# Reading a nanobody interface through its substitutions

The target is a response regulatory domain-containing protein.

Target sequence: MPNILIGDDDEELTQLLQEYLHNHGIHCDCVHDGAAVIQRLKAVAHDDSAYDLLVLDIMMPKIDGLSVLRQLPNISDMPVIMLTAKG

Its site spans A45 to D48 and P73 to V80, mostly loop and helix, and includes the acidic D48 and D77.

Starting binder, a nanobody (VHH): EVQLVESGGGLVQTGDSLRLSCAASGSGVINYALAWFRQAPGKQRELVARVFPGGNAAYADFAKVRFTISRDTAKQTVYLQMSSLRPEDTAVYYCAVRIDLDRYWGQGTQVTVSS

Structure prediction before any mutation:
Amino acid sequence: MPNILIGDDDEELTQLLQEYLHNHGIHCDCVHDGAAVIQRLKAVAHDDSAYDLLVLDIMMPKIDGLSVLRQLPNISDMPVIMLTAKG
Amino acid sequence: EVQLVESGGGLVQTGDSLRLSCAASGSGVINYALAWFRQAPGKQRELVARVFPGGNAAYADFAKVRFTISRDTAKQTVYLQMSSLRPEDTAVYYCAVRIDLDRYWGQGTQVTVSS
């Protein structure tokens, strides 16, 4: 079963995504700020099977998604999809 | 293209130390986390340790005390220093890198620990 980590501060959106993905056989955990994303990735760095993908929103409190992305190579080898509102 | 070449394996005695090397080449490979995995006969390949470009490391529980992963950026080489080796450490050891959704593997180097 695919397992995704979502970093996004919109708790309603992440709950809807979690339900939608679950109904399609995809498990996801959600965290709501960049610091929480970094801490979760560090906590599972020893476990090659914890997550298959990080979905990362740019606009998060404390540490934003771009700051997470800059740190990411030094804390995880997880593939990342960025969410952006830019047009 | 990504190329990973392991060396340093061999036959050793219980209690010995051994240092494995992984020469990494390819466009930008040094900018990614590099890892050691091992596969004992009849078992699934398992993570031993991972070292990130900045030098931080993560270890599987069995490796935390006895093994040390490190990297030499100038030589583009990753090492696994193994201490207090036991027969259960007998396996083929593989160097690996994950780039996007793909994982690349070396050919592996055999480590055999006799009693």
């Amino acid at each position: 079963m695919p397992n995704i980590l979502i970093g996004d501060d919109d708790e309603e959106l992440t709950q809807l995504l979690q339900e939608y993905l679950h109904n399609h056989g995809i498990h996801c955990d959600c965290v709501h700020d960049g610091a929480a994303v970094i801490q979760r990735l560090k906590a599972v760095a020893h476990d090659d099977s914890a997550y298959d993908l990080l979905v990362l929103d740019i606009m998060m409190p404390k540490i934003d998604g771009l700051s997470v992305l800059r740190q990411l190579p030094n804390i995880s080898d997880m593939p990342v999809i960025m969410l952006t509102a830019k047009g | 293209e990504v190329q990973l070449v392991e060396s340093g394996g061999g036959l050793v005695q219980t209690g010995d130390s051994l240092r494995l090397s992984c020469a990494a080449s390819g466009s930008g490979v040094i900018n990614y986390a590099l890892a050691w995995f091992r596969q004992a006969p009849g078992k699934q390949r398992e993570l031993v340790a991972r070292v990130f470009p900045g030098g931080n490391a993560a270890y599987a529980d069995f490796a935390k005390v006895r093994f040390t992963i490190s990297r030499d950026t100038a030589k583009q080489t990753v090492y696994l220093q193994m201490s207090s080796l036991r027969p259960e450490d007998t396996a083929v050891y593989y160097c690996a890198v994950r780039i996007d959704l793909d994982r690349y593997w070396g050919q592996g180097t055999q480590v055999t620990v006799s009693s």

Numbering is sequential along each chain, not an antibody scheme, and all substitutions are in the binder. Every structure and binding effect here is computed, not measured.

## Mutant 1

What follows from D to G at position 100 and R to T at position 103?

Prediction: Binding diminishes sharply, with no reliable pose. In CDR3, D100 only grazes target P79, but R103 forms a salt bridge with target D48 that neutral threonine cannot supply.

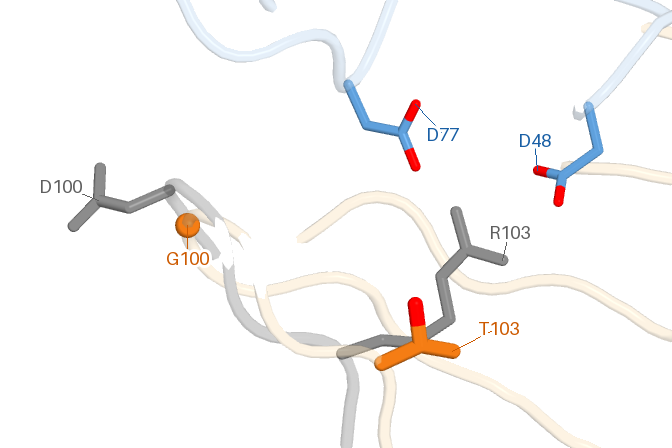
Positions 100 (D to G) and 103 (R to T), old side chains gray and new orange, with target D48 and D77 in blue. Throughout, dashed lines are the polar contacts of just the one model drawn; some don't hold up in repeat predictions, and the text doesn't count them.

## Mutant 2

What about N to R at position 56 with R to K at position 103?

Prediction: The pair diminishes binding and leaves the pose uncertain. N56 in CDR2 merely brushes target N74. Lysine keeps the charge at 103, but may bridge target D48 less well than arginine's broader tip.

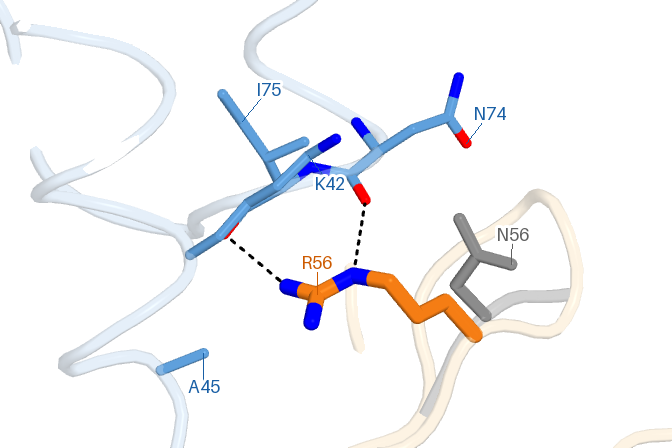
N to R at position 56, near target A45 and N74.

## Mutant 3

How do A to S at position 33 and G to H at position 54 fare?

Prediction: Binding diminishes, and no dependable pose emerges. A33 in CDR1 skims target D77, while the G54 backbone hydrogen-bonds to target N74. A histidine ring might disturb that approach.

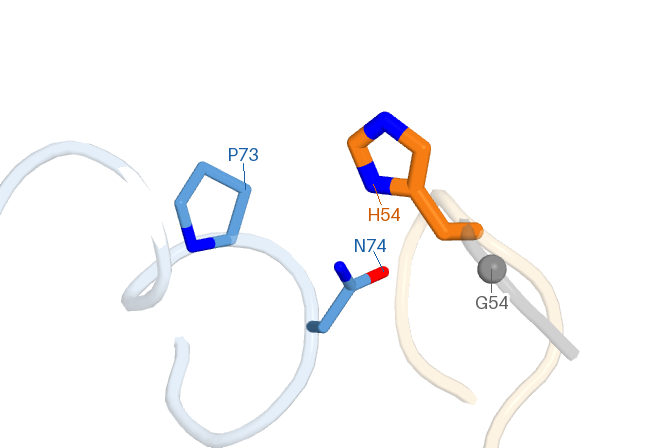
G to H at position 54, beside target P73 and N74.

## Mutant 4

What comes of F to Y at position 52 and P to L at position 53?

Prediction: Binding is greatly diminished, its geometry unresolved. F52 rests against target N74, I75 and S76, where an added hydroxyl may not fit. Replacing P53, which grazes target P73 and N74, could loosen CDR2.

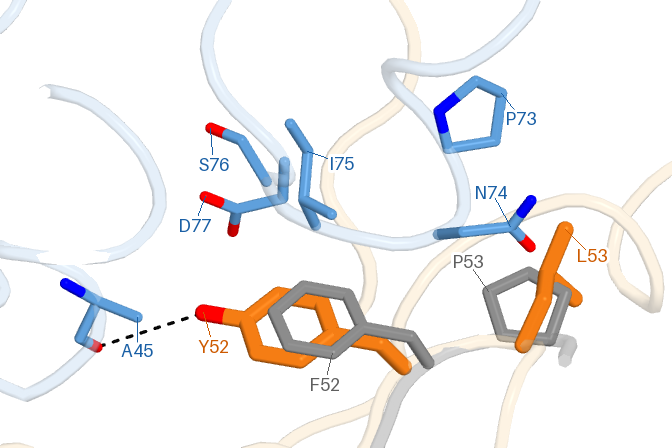
F to Y at position 52 and P to L at position 53, by target P73 to D77.

## Mutant 5

What do G to S at position 54 and L to N at position 101 do?

Prediction: They boost binding, giving a new running best. S54 keeps the backbone bond to target N74. N101 lies against target P79 as leucine does, and adds a hydrogen bond to the target V80 backbone, a plausible use for its amide. Elsewhere, R98 bonds to the target D77 backbone and R103 bridges its side chain, though R50 loses its packing there.

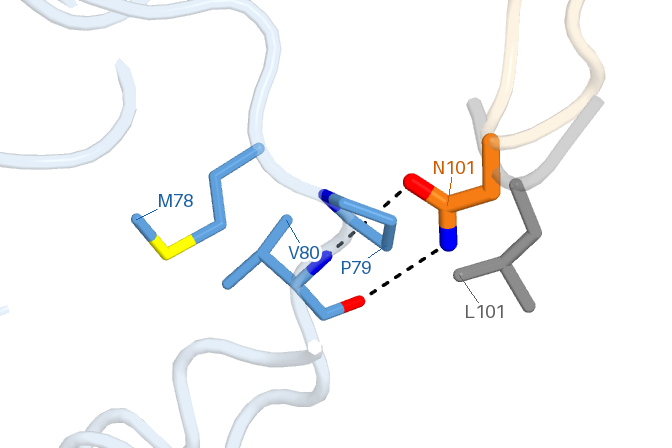
L to N at position 101, overlaid near target P79 and V80.

## Mutant 6

How does binding respond to P to E at position 53 and N to L at position 101?

Prediction: It diminishes steeply, without a trustworthy pose. P53 now sits against target N74, and glutamate would bring negative charge toward an acidic site. Leucine's side chain cannot hydrogen-bond to target V80.

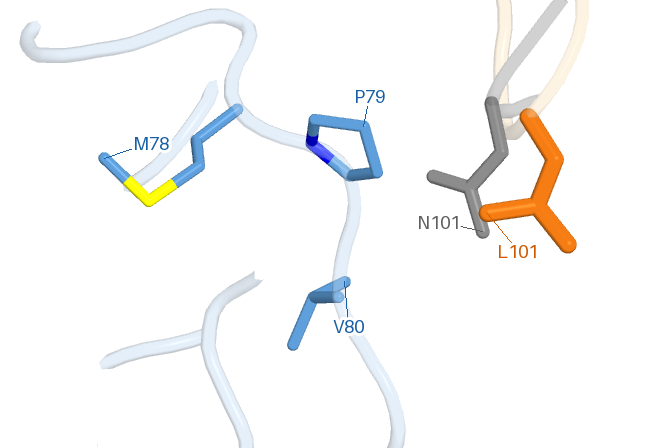
N to L at position 101, overlaid near target P79 and V80.

## Mutant 7

What if A to F at position 58 accompanies N to L at position 101?

Prediction: Binding diminishes greatly, and placement is uncertain. A58 in CDR2 nestles against target A45, perhaps leaving no room for a ring. The amide at 101 is also gone.

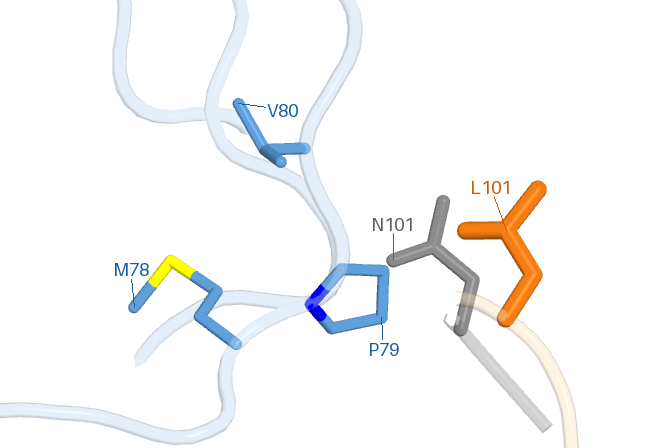
N to L at position 101, overlaid beside target M78 to V80.

## Mutant 8

And F to L at position 52 with N to L at position 101?

Prediction: This pair sharply diminishes binding, with no settled pose. Leucine may cover target N74 to S76 less fully than the flat F52 ring, though the change at 101 clouds that reading.

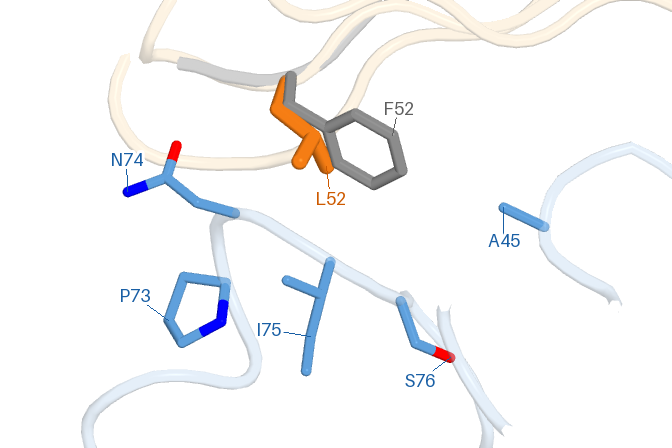
F to L at position 52, overlaid near target N74 to S76.

## Mutant 9

What happens with A to Q at position 33 and R to Y at position 50?

Prediction: Binding is much diminished, and the pose is unclear. R50 in CDR2 bonds to the target A45 backbone and bridges target D48 and D77, charges that tyrosine cannot offset. Glutamine may also crowd target P73 and D77.

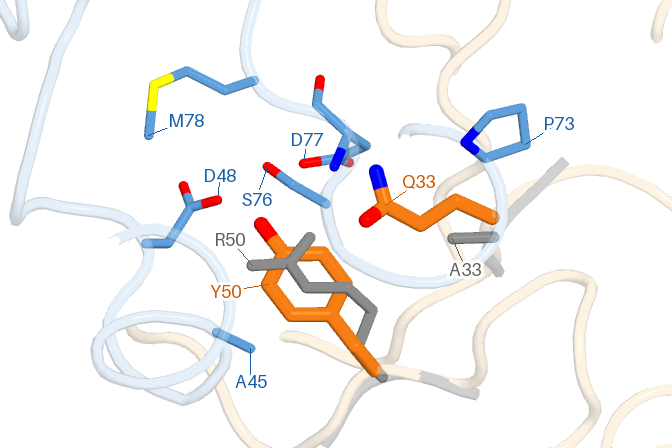
A to Q at position 33 and R to Y at position 50, overlaid near target D48 and D77.

## Mutant 10

Where do A to L at position 33 and Y to L at position 59 lead?

Prediction: They diminish binding heavily, leaving no credible pose. A33 only skims target P73 and D77, as Y59 in CDR2 does target H46. Such light contacts explain little, though space at 33 may be limited.

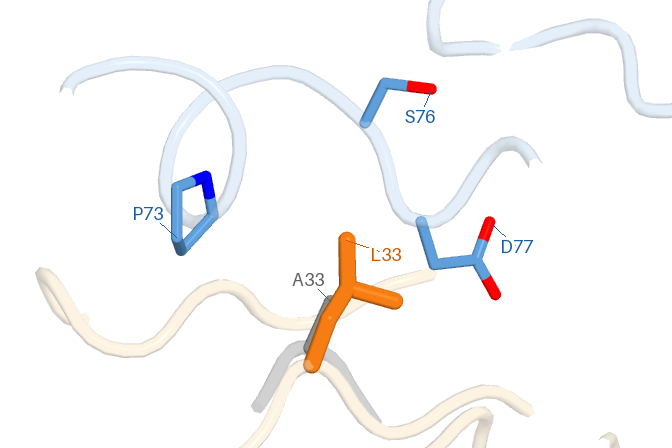
A to L at position 33, near target P73 and D77.

## Mutant 11

What results from R to K at position 50 and S to N at position 54?

Prediction: Binding gets a boost, and this mutant becomes the running best. K50 gives up the bond to target A45, but keeps both salt bridges and settles against target D77. N54 retains the backbone bond to target N74 and adds packing there. Either snugger fit could contribute.

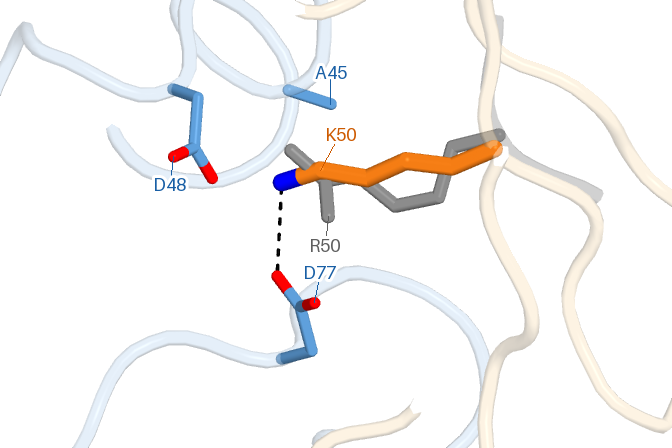
R to K at position 50, among target A45, D48 and D77.

## Mutant 12

How do R to L at position 98 and N to I at position 101 perform?

Prediction: Binding diminishes severely, with no reliable placement. R98 lies along target D77 and P79, bonding to the D77 backbone, while N101 bonds to target V80. Neither hydrocarbon side chain can form such bonds.

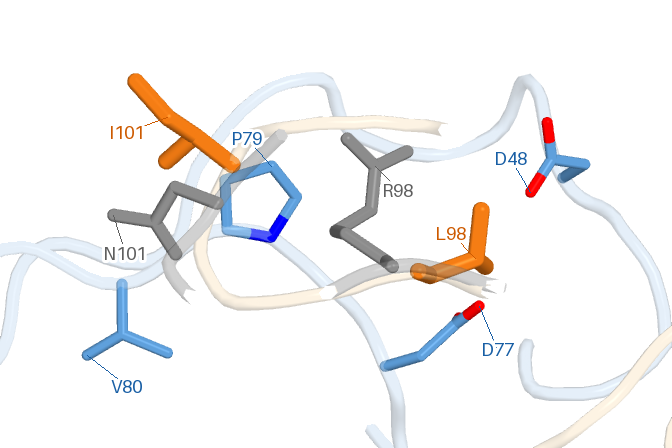
R to L at position 98 and N to I at position 101, overlaid near target D77 to V80.

## Mutant 13

What about N to E at position 54 with R to K at position 103?

Prediction: Together they greatly diminish binding and leave the pose in doubt. Glutamate puts a charge where neutral N54 meets target N74, and lysine may not span target D48 and D77 as R103 does.

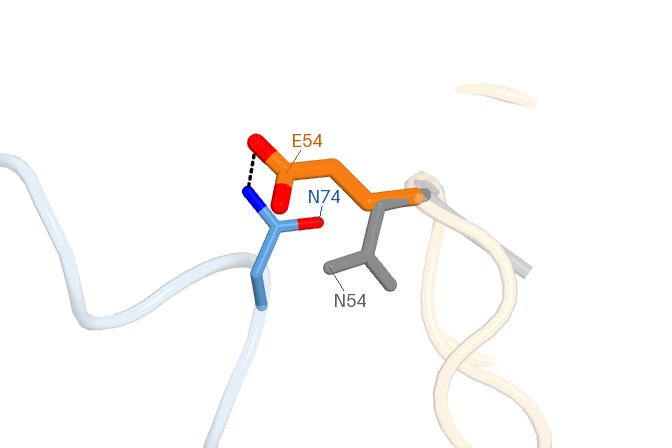
N to E at position 54, beside target N74.

## Mutant 14

What follows from F to V at position 52 and Y to H at position 59?

Prediction: Binding diminishes sharply. The smaller V52 touches target N74 but loses I75 and S76, while H59 grazes target H46 as tyrosine does. K50 loses its bridge to target D48, which a new bridge from R98 to target D77 apparently cannot offset.

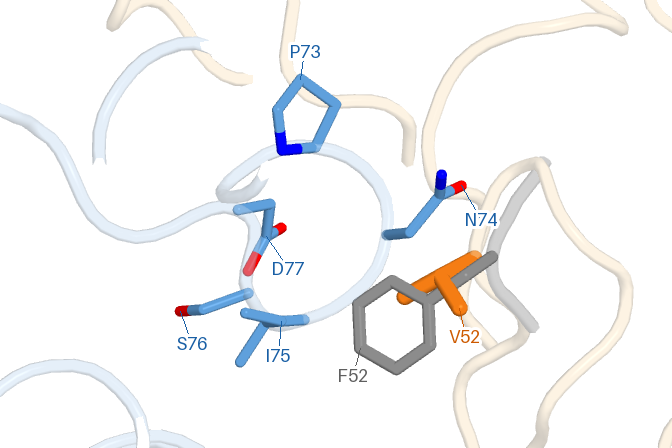
F to V at position 52, facing target N74 to S76.

## Mutant 15

How do F to P at position 52 and R to I at position 103 fare?

Prediction: Binding is greatly diminished, and no clear pose remains. Proline lacks the broad ring that covers target N74 to S76, and isoleucine cannot bridge target D48 or D77.

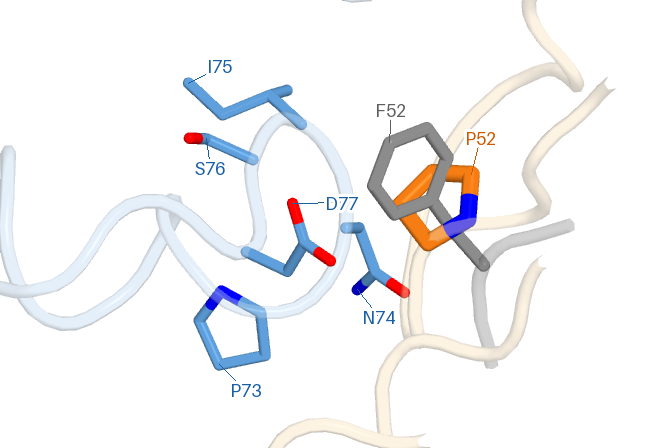
F to P at position 52, overlaid near target N74 to S76.

## Mutant 16

What comes of N to S at position 54 and R to L at position 98?

Prediction: They diminish binding steeply, and the nanobody docks differently. S54 moves from target N74 to A45 and D48, while L98 leaves target D77 and P79 for N74. Serine suits the original pose in mutant 5, so losing R98 is the likelier cause.

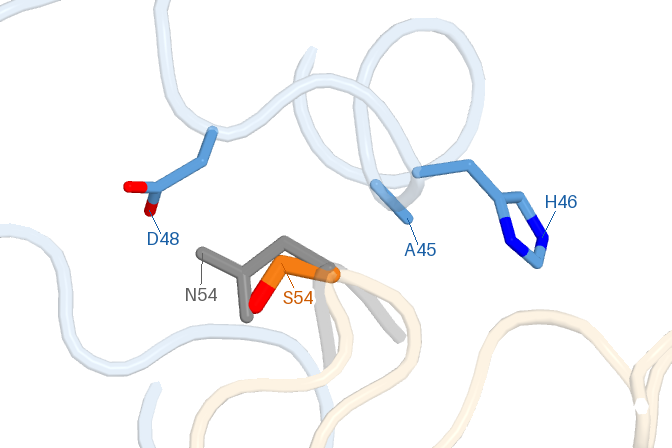
N to S at position 54, overlaid near target A45, H46 and D48.

## Mutant 17

What do K to R at position 50 and N to L at position 101 do?

Prediction: These reversions diminish binding. R50 regains the bond to target A45, but L101 keeps only the contact with target P79, losing V80. The R98 hydrogen bond and R103 bridge to target D77 also vanish, suggesting that N101 helps position CDR3.

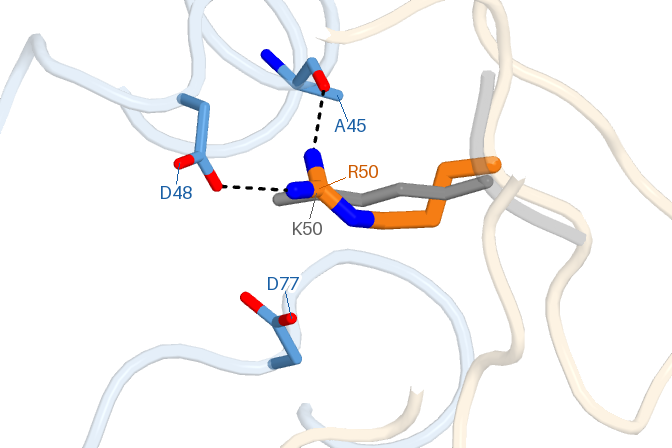
K to R at position 50, among target A45, D48 and D77.

## Mutant 18

What happens with P to R at position 53 and R to K at position 103?

Prediction: Binding diminishes greatly. R53 gains packing and a backbone hydrogen bond with target P73, but K103 bridges only target D48, dropping D77. That loss, or a more flexible CDR2, may outweigh the gains.

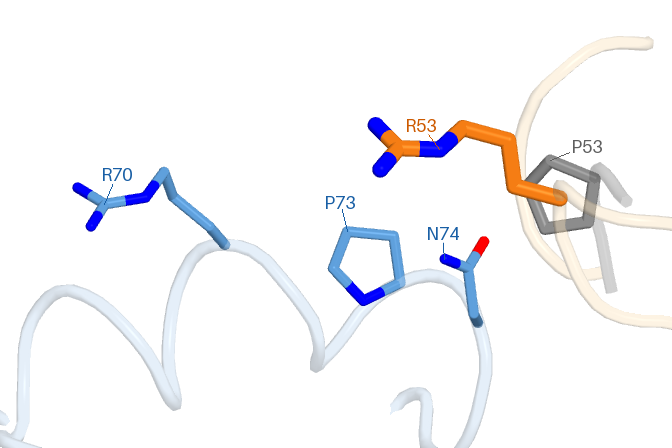
P to R at position 53, near target R70, P73 and N74.

## Mutant 19

How do N to D at position 56 and Y to I at position 59 perform?

Prediction: They boost binding, making this the running best. Neither residue at 56 holds a steady contact, and I59 only brushes target H46, like tyrosine. Binder A58 now leans on target H46, but the contacts do not fully explain the gain.

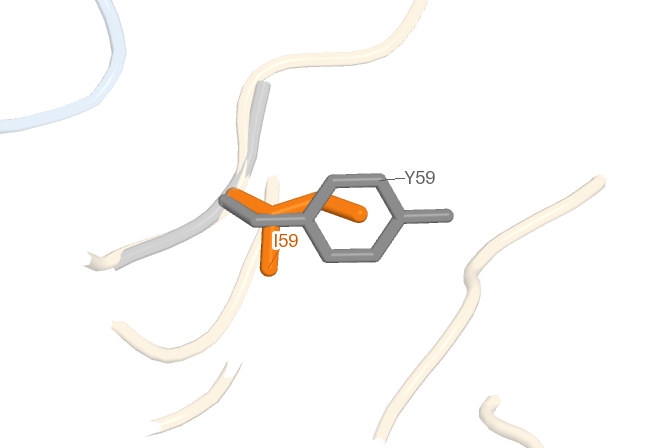
Y to I at position 59, with no target residue close enough to draw.

## What the predictions favor

Mutant 19 is the best overall, carrying K50, N54, D56, I59 and N101. It is predicted to boost binding greatly over the start, with a confidently modelled interface.

Final sequence: EVQLVESGGGLVQTGDSLRLSCAASGSGVINYALAWFRQAPGKQRELVAKVFPNGDAAIADFAKVRFTISRDTAKQTVYLQMSSLRPEDTAVYYCAVRIDNDRYWGQGTQVTVSS

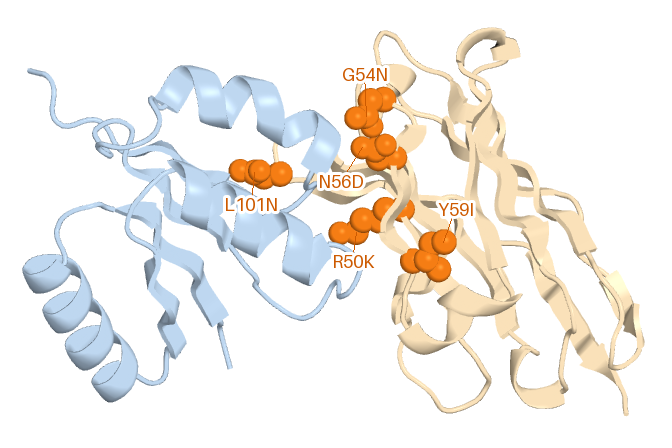
The final complex, target pale blue and binder pale orange, with side chains that differ from the start as orange spheres.

The predictions favor positive binder side chains around target D48 and D77: lysine at 50 and arginine at 98 and 103. They favor phenylalanine at 52 across target N74 to S76, with proline at 53 and a modest polar residue at 54 beside target N74. Asparagine at 101 reaches the target V80 backbone. Framework F37 and L47, never varied, rest against target D48.

Substitutions come in pairs, so individual lessons remain inferences. The predictions argue against removing those positive charges, replacing F52 or P53, enlarging A33 or A58, and putting a hydrophobic side chain at 101.